Student: This site on bacterial ferredoxin III sets a strongly acidic loop beside basic side chains, hydrophobic residues and exposed backbone. How can one nanobody complement such mixed chemistry?

The target sequence is: MRVFTTRGGKEWIPRYVFSIDKDNCIGCGRCYKVCGRDVLSLVEQDEDNDEDIKPYMDIANPDNCIGCEACSRVCPKKCFTHMEVQA

The starting nanobody is: QVQLVESGGGLVQPGGSLRLSCAASGIDSDDYYSGWYRQAPGKQRELVARSDFGILYRYADSVKGRFTISRDNDKSTVYLQMNSLKPEDTAVYYCNIRVLDDEHLTWEKSWGQGTQVTVSS

Modelled complex:
Amino acid sequence: MRVFTTRGGKEWIPRYVFSIDKDNCIGCGRCYKVCGRDVLSLVEQDEDNDEDIKPYMDIANPDNCIGCEACSRVCPKKCFTHMEVQA
Amino acid sequence: QVQLVESGGGLVQPGGSLRLSCAASGIDSDDYYSGWYRQAPGKQRELVARSDFGILYRYADSVKGRFTISRDNDKSTVYLQMNSLKPEDTAVYYCNIRVLDDEHLTWEKSWGQGTQVTVSS
């Protein structure tokens, strides 16, 4: 388990992205915009109503995640699950 | 209250090119889905090209490699560059924009009136 500190010495434990509830995702893209580390990617669902197709967010490169949880904080549908990784 | 005005359609010979424009008003951010659809006489409207925040692009198989969707955020305008046009591309082309309603977390769709593209020798 890694423990980090802020500049002021407050302990902080990374919580890495684990899963996204794609059925609850509305495809707004807020998490993609806040994550600058190429962790997430928009993916298109196949669907029966072609004029209402929307993408959902998926985890493309989980190894790039630093565990900041910014994506979870901006998600209006609370689709993210984060986990600590034991070292 | 997003309003869309398409332009750039017309009559063109096979192999020619056209650039369609969709001028949008009432958009207050760059966070929207945009797309072009077309409807030929007697047929259902079909997707031609879609851009999801400029990240994901989807094209109908029949236009892939020939058409390119793009946008200019400063002008709030969505474009469709159509190259190597064929008679089967003849249709009314419609612009579609979907904007998120932050209050209700729902997508609001807006359609233009359409612009005619005719590919004929």

Tutor: We can examine that by comparing each mutant with the current lead, the best design so far. All structures and binding effects here are computed predictions, not experimental findings. Numbering runs sequentially along each chain, without an antibody scheme.

Student: Does L56N, in the binder's CDR2, favour binding or disfavour it?

Tutor: Neither, the prediction suggests, so the starting design stays. Leu56 rests against target Val43 and Glu44, whereas asparagine hydrogen-bonds to the backbone of target Leu42. The polar bond may roughly repay the lost packing.

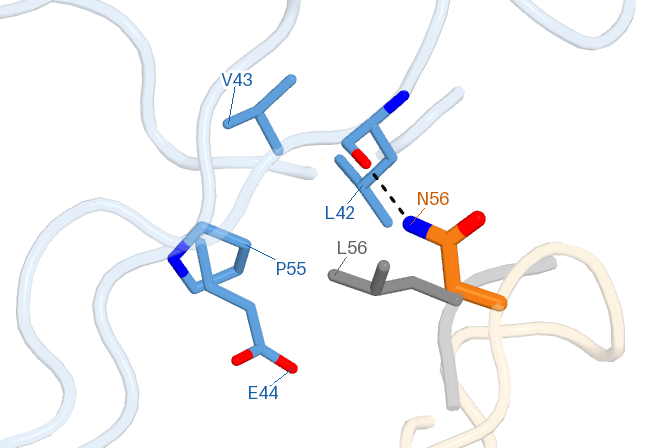
L56N beside target Leu42, Val43, Glu44 and Pro55, with the old side chain gray, the new one orange and target residues blue. Here and below, any dashes link polar atoms that lie close in one sampled model; the text goes by what most predictions agree on, which may be fewer bonds.

Student: Claim: the CDR2 mutant F53Y is a better binder than the current lead. Agree or disagree?

Tutor: Disagree; predicted binding is about equal, and Phe53 stays. Tyrosine keeps the ring's contacts with target Cys28 and Gly29, hydrogen-bonds to the Cys28 backbone and reaches target Lys33. Those additions bring no evident benefit.

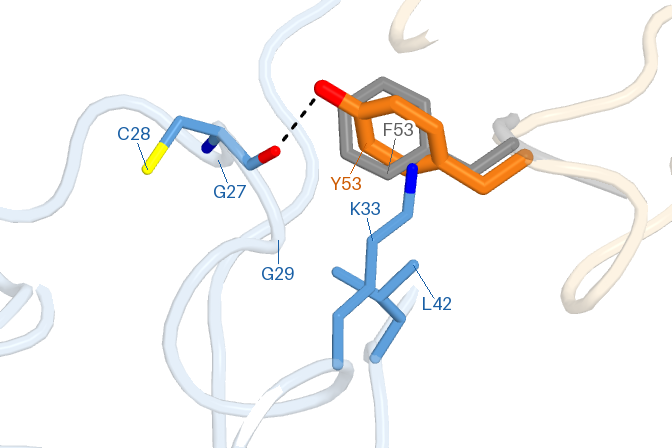
F53Y with target Gly27, Cys28, Gly29, Lys33 and Leu42.

Student: Pick the word for binding with D31E in CDR1 plus D52L in CDR2: stronger or weaker?

Tutor: Stronger, as modelled, and this becomes the current lead. Binder Asp31 pairs with target Lys33; the longer Glu31 pairs with target Arg30 instead, while binder Asp30 takes over Lys33. Binder Asp52 sits near target Glu44, acid against acid. Leucine removes that like charge, keeps the contact with target Pro55 and adds target Leu42. Relieved repulsion and better charge pairing are both plausible, but neither substitution is tested alone.

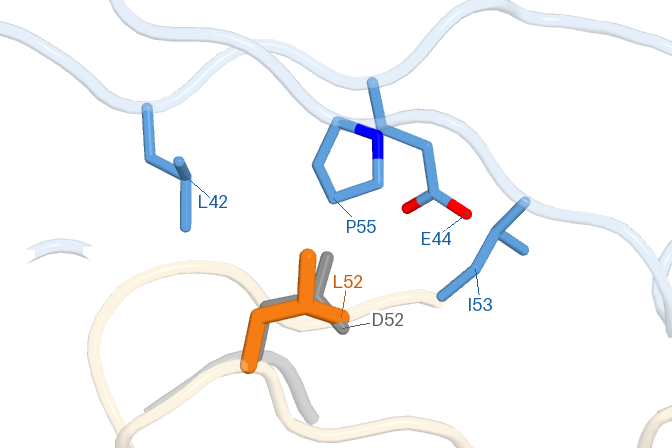
D52L among target Leu42, Glu44, Ile53 and Pro55.

Student: Would D28Y, in CDR1, help or hurt the interaction?

Tutor: Neither, really, by prediction, so it is left out. Neither aspartate nor tyrosine holds a lasting contact with the target from here.

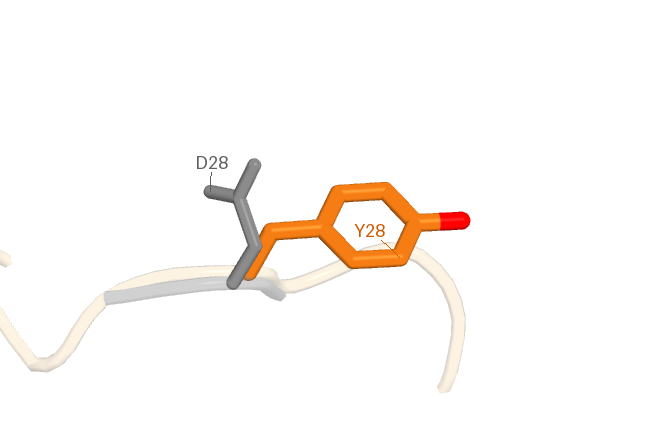
D28Y, with no target residue close enough to draw.

Student: Should R50K in CDR2 and D102Y in CDR3 go into the affinity-maturation round?

Tutor: No; together they are predicted to undermine binding severely. Lysine preserves binder Arg50's salt bridge to target Glu44, but loses its hydrogen bond to the target Asp50 backbone and its packing against target Ile53. Binder Tyr37 and Leu47 also let go of Asp50. Meanwhile, Tyr102 replaces a salt bridge to target Arg30 with a hydrogen bond and packing. Losing either arginine's broad bonding group or aspartate's charge could be responsible.

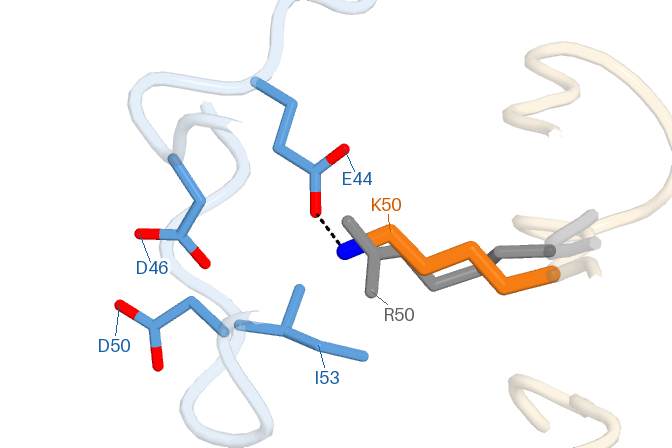
R50K near target Glu44, Asp46, Asp50 and Ile53.

Student: Does F53E favour binding or disfavour it?

Tutor: It favours it in the prediction, and joins the current lead. Phenylalanine lies against target Cys28, Gly29 and Leu42, while glutamate only grazes target Lys33. Binder Ile55 gains packing on Gly29 and Lys33, although binder Asp30 loses its salt bridge. An acid may suit this basic neighbourhood, or Ile55 may settle better, but the contacts do not clearly explain the gain.

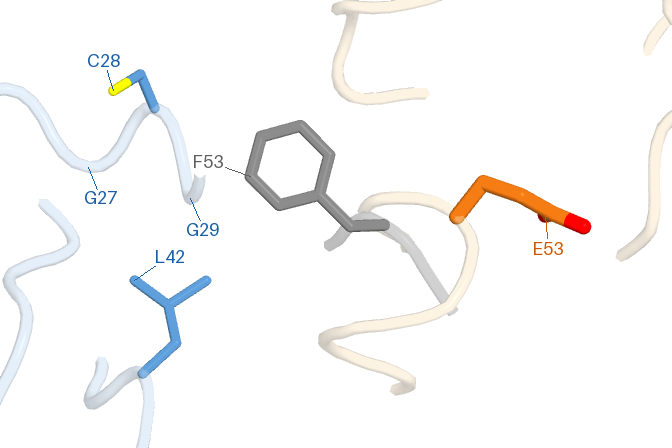
F53E alongside target Gly27, Cys28, Gly29 and Leu42.

Student: Claim: E53G with G54D, both in CDR2, improves on the current lead. Agree or disagree?

Tutor: Disagree; it is expected to bind worse and is dropped. Binder Glu53 and Gly54 lightly brush target Lys33 and Tyr32 respectively, and their replacements make no stable contact. Binder Arg50 also loses packing on target Ile53, as does binder Ile55 on target Leu42. Moving the flexible glycine may reshape the loop.

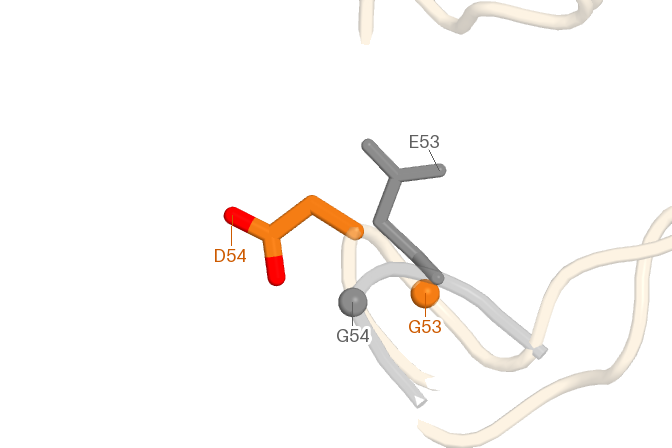
E53G and G54D, with no target residue near enough to show.

Student: Which word fits binding with L56Y in CDR2 and R98D in CDR3: stronger or weaker?

Tutor: Stronger, by prediction, and both enter the current lead. Tyr56 keeps leucine's contacts with target Leu42 and Glu44, and its larger ring reaches target Pro55. Binder Arg98 hydrogen-bonds to the backbone of target Glu51 and Ile53; aspartate trades this for a salt bridge to target Lys54, against which binder Tyr33 and Trp107 now pack too. Binder Arg50 gives up its Glu44 salt bridge and bonds to the Ile53 backbone. Engaging Lys54 and covering Pro55 may both contribute, though their shares cannot be separated.

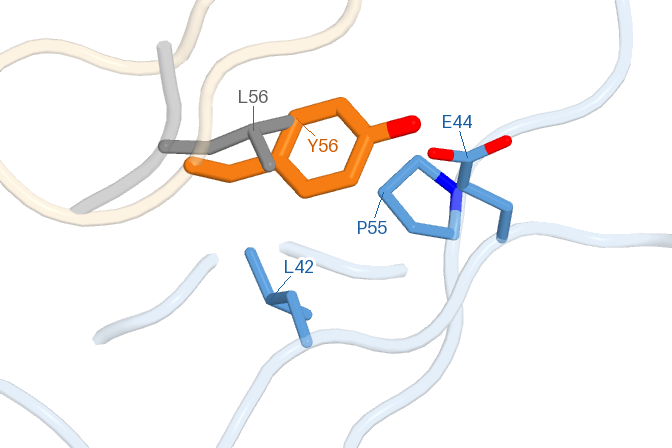
L56Y with target Leu42, Glu44 and Pro55.

Student: On this new background, would D28Y help or hurt?

Tutor: Neither; computed binding is about the same, and Asp28 stays. The position still does not engage the target with either side chain.

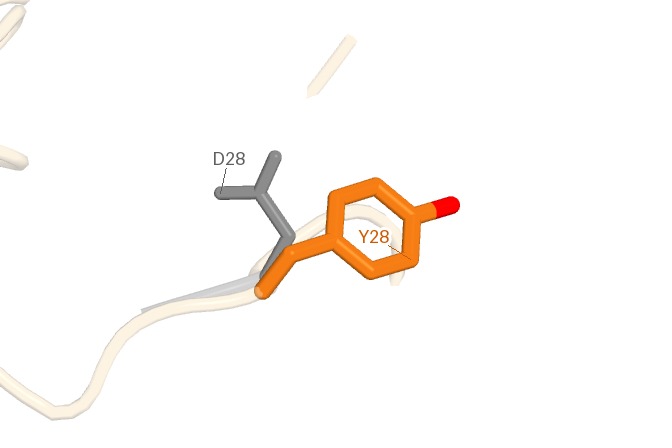
D28Y, without any target residue in drawing range.

Student: Should the CDR2 pair G54D and R58G go into affinity maturation?

Tutor: Optional; predicted binding seems unaffected, and the pair is not adopted. Asp54 loses glycine's faint touch on target Tyr32, and Gly58 gives up salt bridges to target Glu44 and Asp48. However, binder Arg50 regains its bridge to Glu44 and packs against target Pro55, which may compensate.

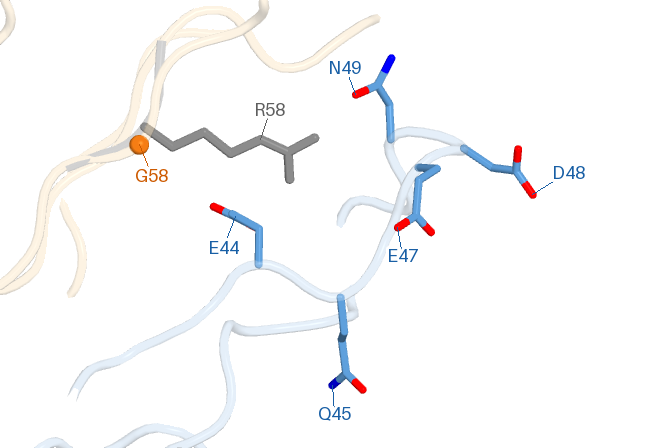
R58G near target Glu44, Gln45, Glu47, Asp48 and Asn49.

Student: Does D98E with W107V, both in CDR3, favour binding or disfavour it?

Tutor: It strongly disfavours it in the model, so the current lead stands. Binder Asp98 pairs with target Lys54, while Trp107 hydrogen-bonds to the target Ile26 backbone and lies against target Cys28 and Lys54. Neither replacement maintains a contact. Glutamate keeps the charge but may place it poorly, and valine lacks tryptophan's broad ring and side-chain hydrogen-bond donor. Either could account for much of the loss.

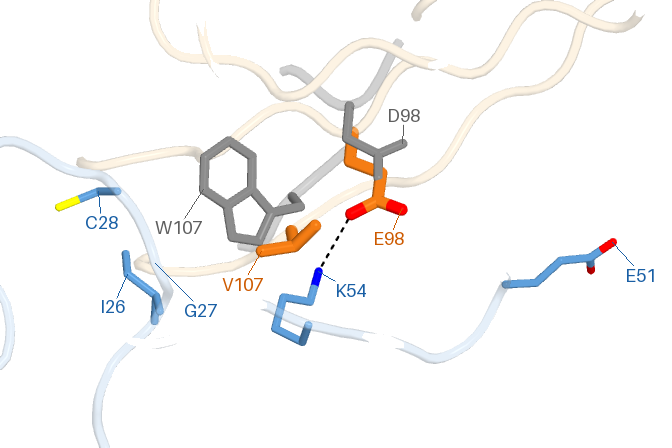
W107V and D98E with target Ile26, Gly27, Cys28, Glu51 and Lys54.

Student: Claim: G54D combined with E103Y in CDR3 binds better than the current lead. Agree or disagree?

Tutor: Disagree; the two are predicted to be about equal, so nothing is carried forward. Asp54 again loses the light contact with target Tyr32, and binder position 103 is unengaged either way. Binder Glu53 gains a salt bridge to target Lys33 while binder Ile55 slips off target Leu42, perhaps an even trade.

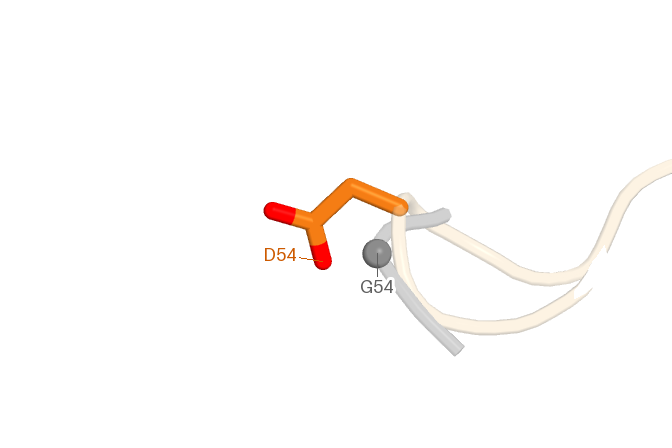
G54D, with no target residue close enough to appear.

Student: Pick the word for binding with Y33L in CDR1: stronger or weaker?

Tutor: Far weaker, as predicted, so Tyr33 stays. It hydrogen-bonds to the backbone of target Gly27 and nestles against Gly27, Lys54 and Pro55. Leucine keeps none of this, and the bridge from binder Asp98 to target Lys54 also disappears. This substitution stands alone, so the loss belongs to it. The tyrosine probably both grips the target and positions Lys54 for its partner.

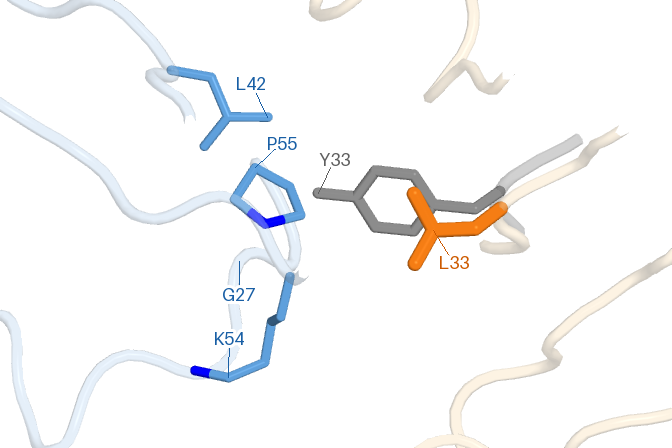
Y33L among target Gly27, Leu42, Lys54 and Pro55.

Student: Would Y57T, in CDR2, help or hurt?

Tutor: Neither, really, in the model, and it is not kept. Although its binder neighbours Tyr56 and Arg58 both meet the target, position 57 makes no persistent contact as tyrosine or threonine.

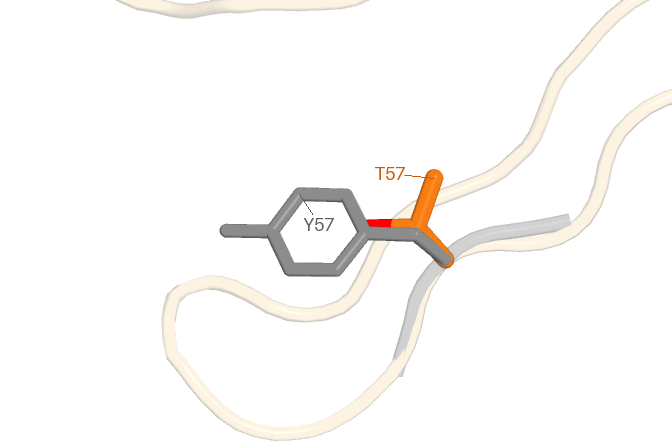
Y57T, with no target residue near enough to draw.

Student: Should Y57T and E103Y go into affinity maturation together?

Tutor: Optional; expected binding is about unchanged, and the current lead remains. Neither position engages the target before or after. Binder Tyr56 gains a hydrogen bond to target Glu44, without apparent benefit.

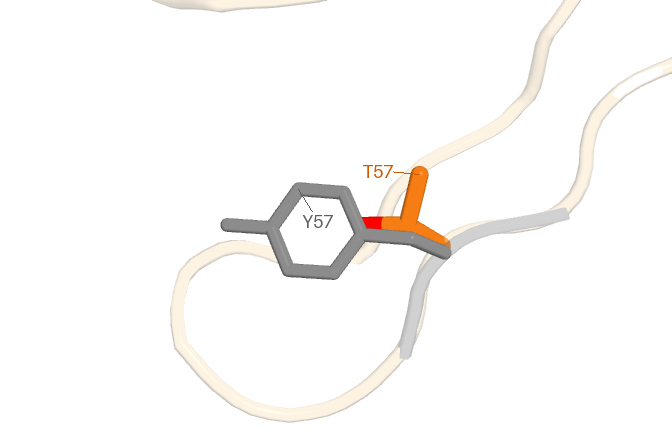
Y57T, without any target residue in drawing range.

Student: Does E103Y alone favour binding or disfavour it?

Tutor: Neither, it seems from the prediction, so Glu103 stays. Both the acid and the ring lack a steady target partner, as in the paired mutants.

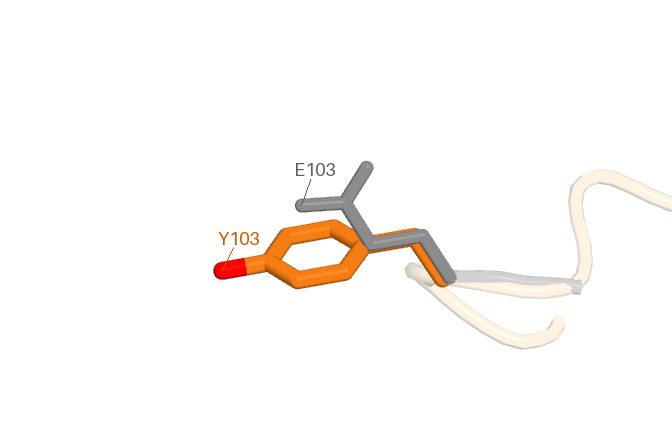
E103Y, with no target residue close enough to show.

Student: Claim: the CDR3 mutant H104Y is a better binder than the current lead. Agree or disagree?

Tutor: Disagree; modelled binding is about equal, and His104 is retained. Neither ring settles on the target, which probably explains why the exchange matters little.

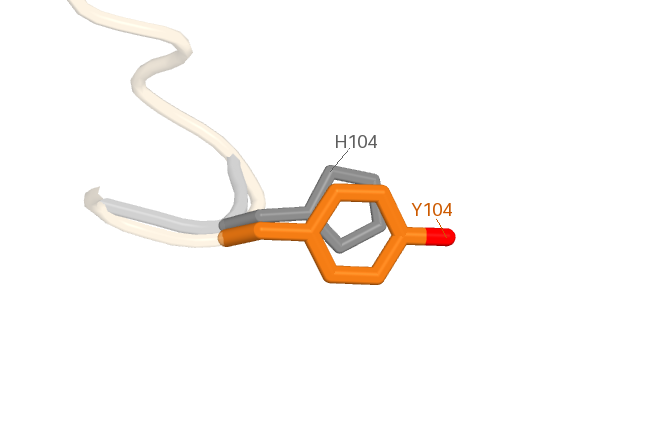
H104Y, with no target residue near enough to appear.

Student: Which design comes out best overall?

Tutor: The one carrying D31E, D52L, F53E, L56Y and R98D. It is predicted to bind far better than the start, and its interface is modelled with confidence.

Its sequence is: QVQLVESGGGLVQPGGSLRLSCAASGIDSDEYYSGWYRQAPGKQRELVARSLEGIYYRYADSVKGRFTISRDNDKSTVYLQMNSLKPEDTAVYYCNIDVLDDEHLTWEKSWGQGTQVTVSS

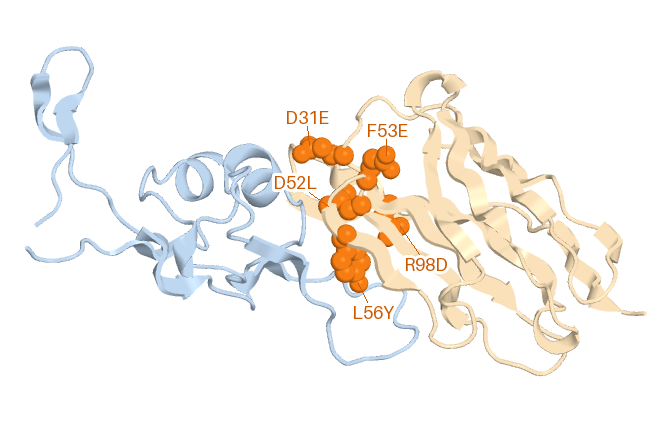
The final complex, with the target pale blue, the binder pale orange and side chains that differ from the start as orange spheres.

Student: So what does this target want from a binder?

Tutor: The predictions favour aromatic side chains that also donate hydrogen bonds: binder Tyr33 and Trp107 bond to the backbone of target Gly27 and Ile26, and both pack against target Lys54, which pairs with the short acid Asp98. Around them, binder Ile55 and Tyr56 cover the patch around target Leu42, and binder Leu100 and Leu105 cover Ile26.

They also favour matching charge locally. Binder Glu31 and Asp102 face target Arg30, while binder Arg45, Arg50 and Arg58 meet the acidic loop, with framework Tyr37 and Trp111 against target Glu51. Leucine at binder position 52, introduced in a pair, and glutamate at 53 are preferred too, though neither holds a firm contact in the final model.

The predictions argue against Y33L and against the pairs R50K with D102Y, D98E with W107V, and E53G with G54D. They offer little reward for the substitutions tried at binder positions 28, 57, 103 and 104, where the side chains do not engage the target.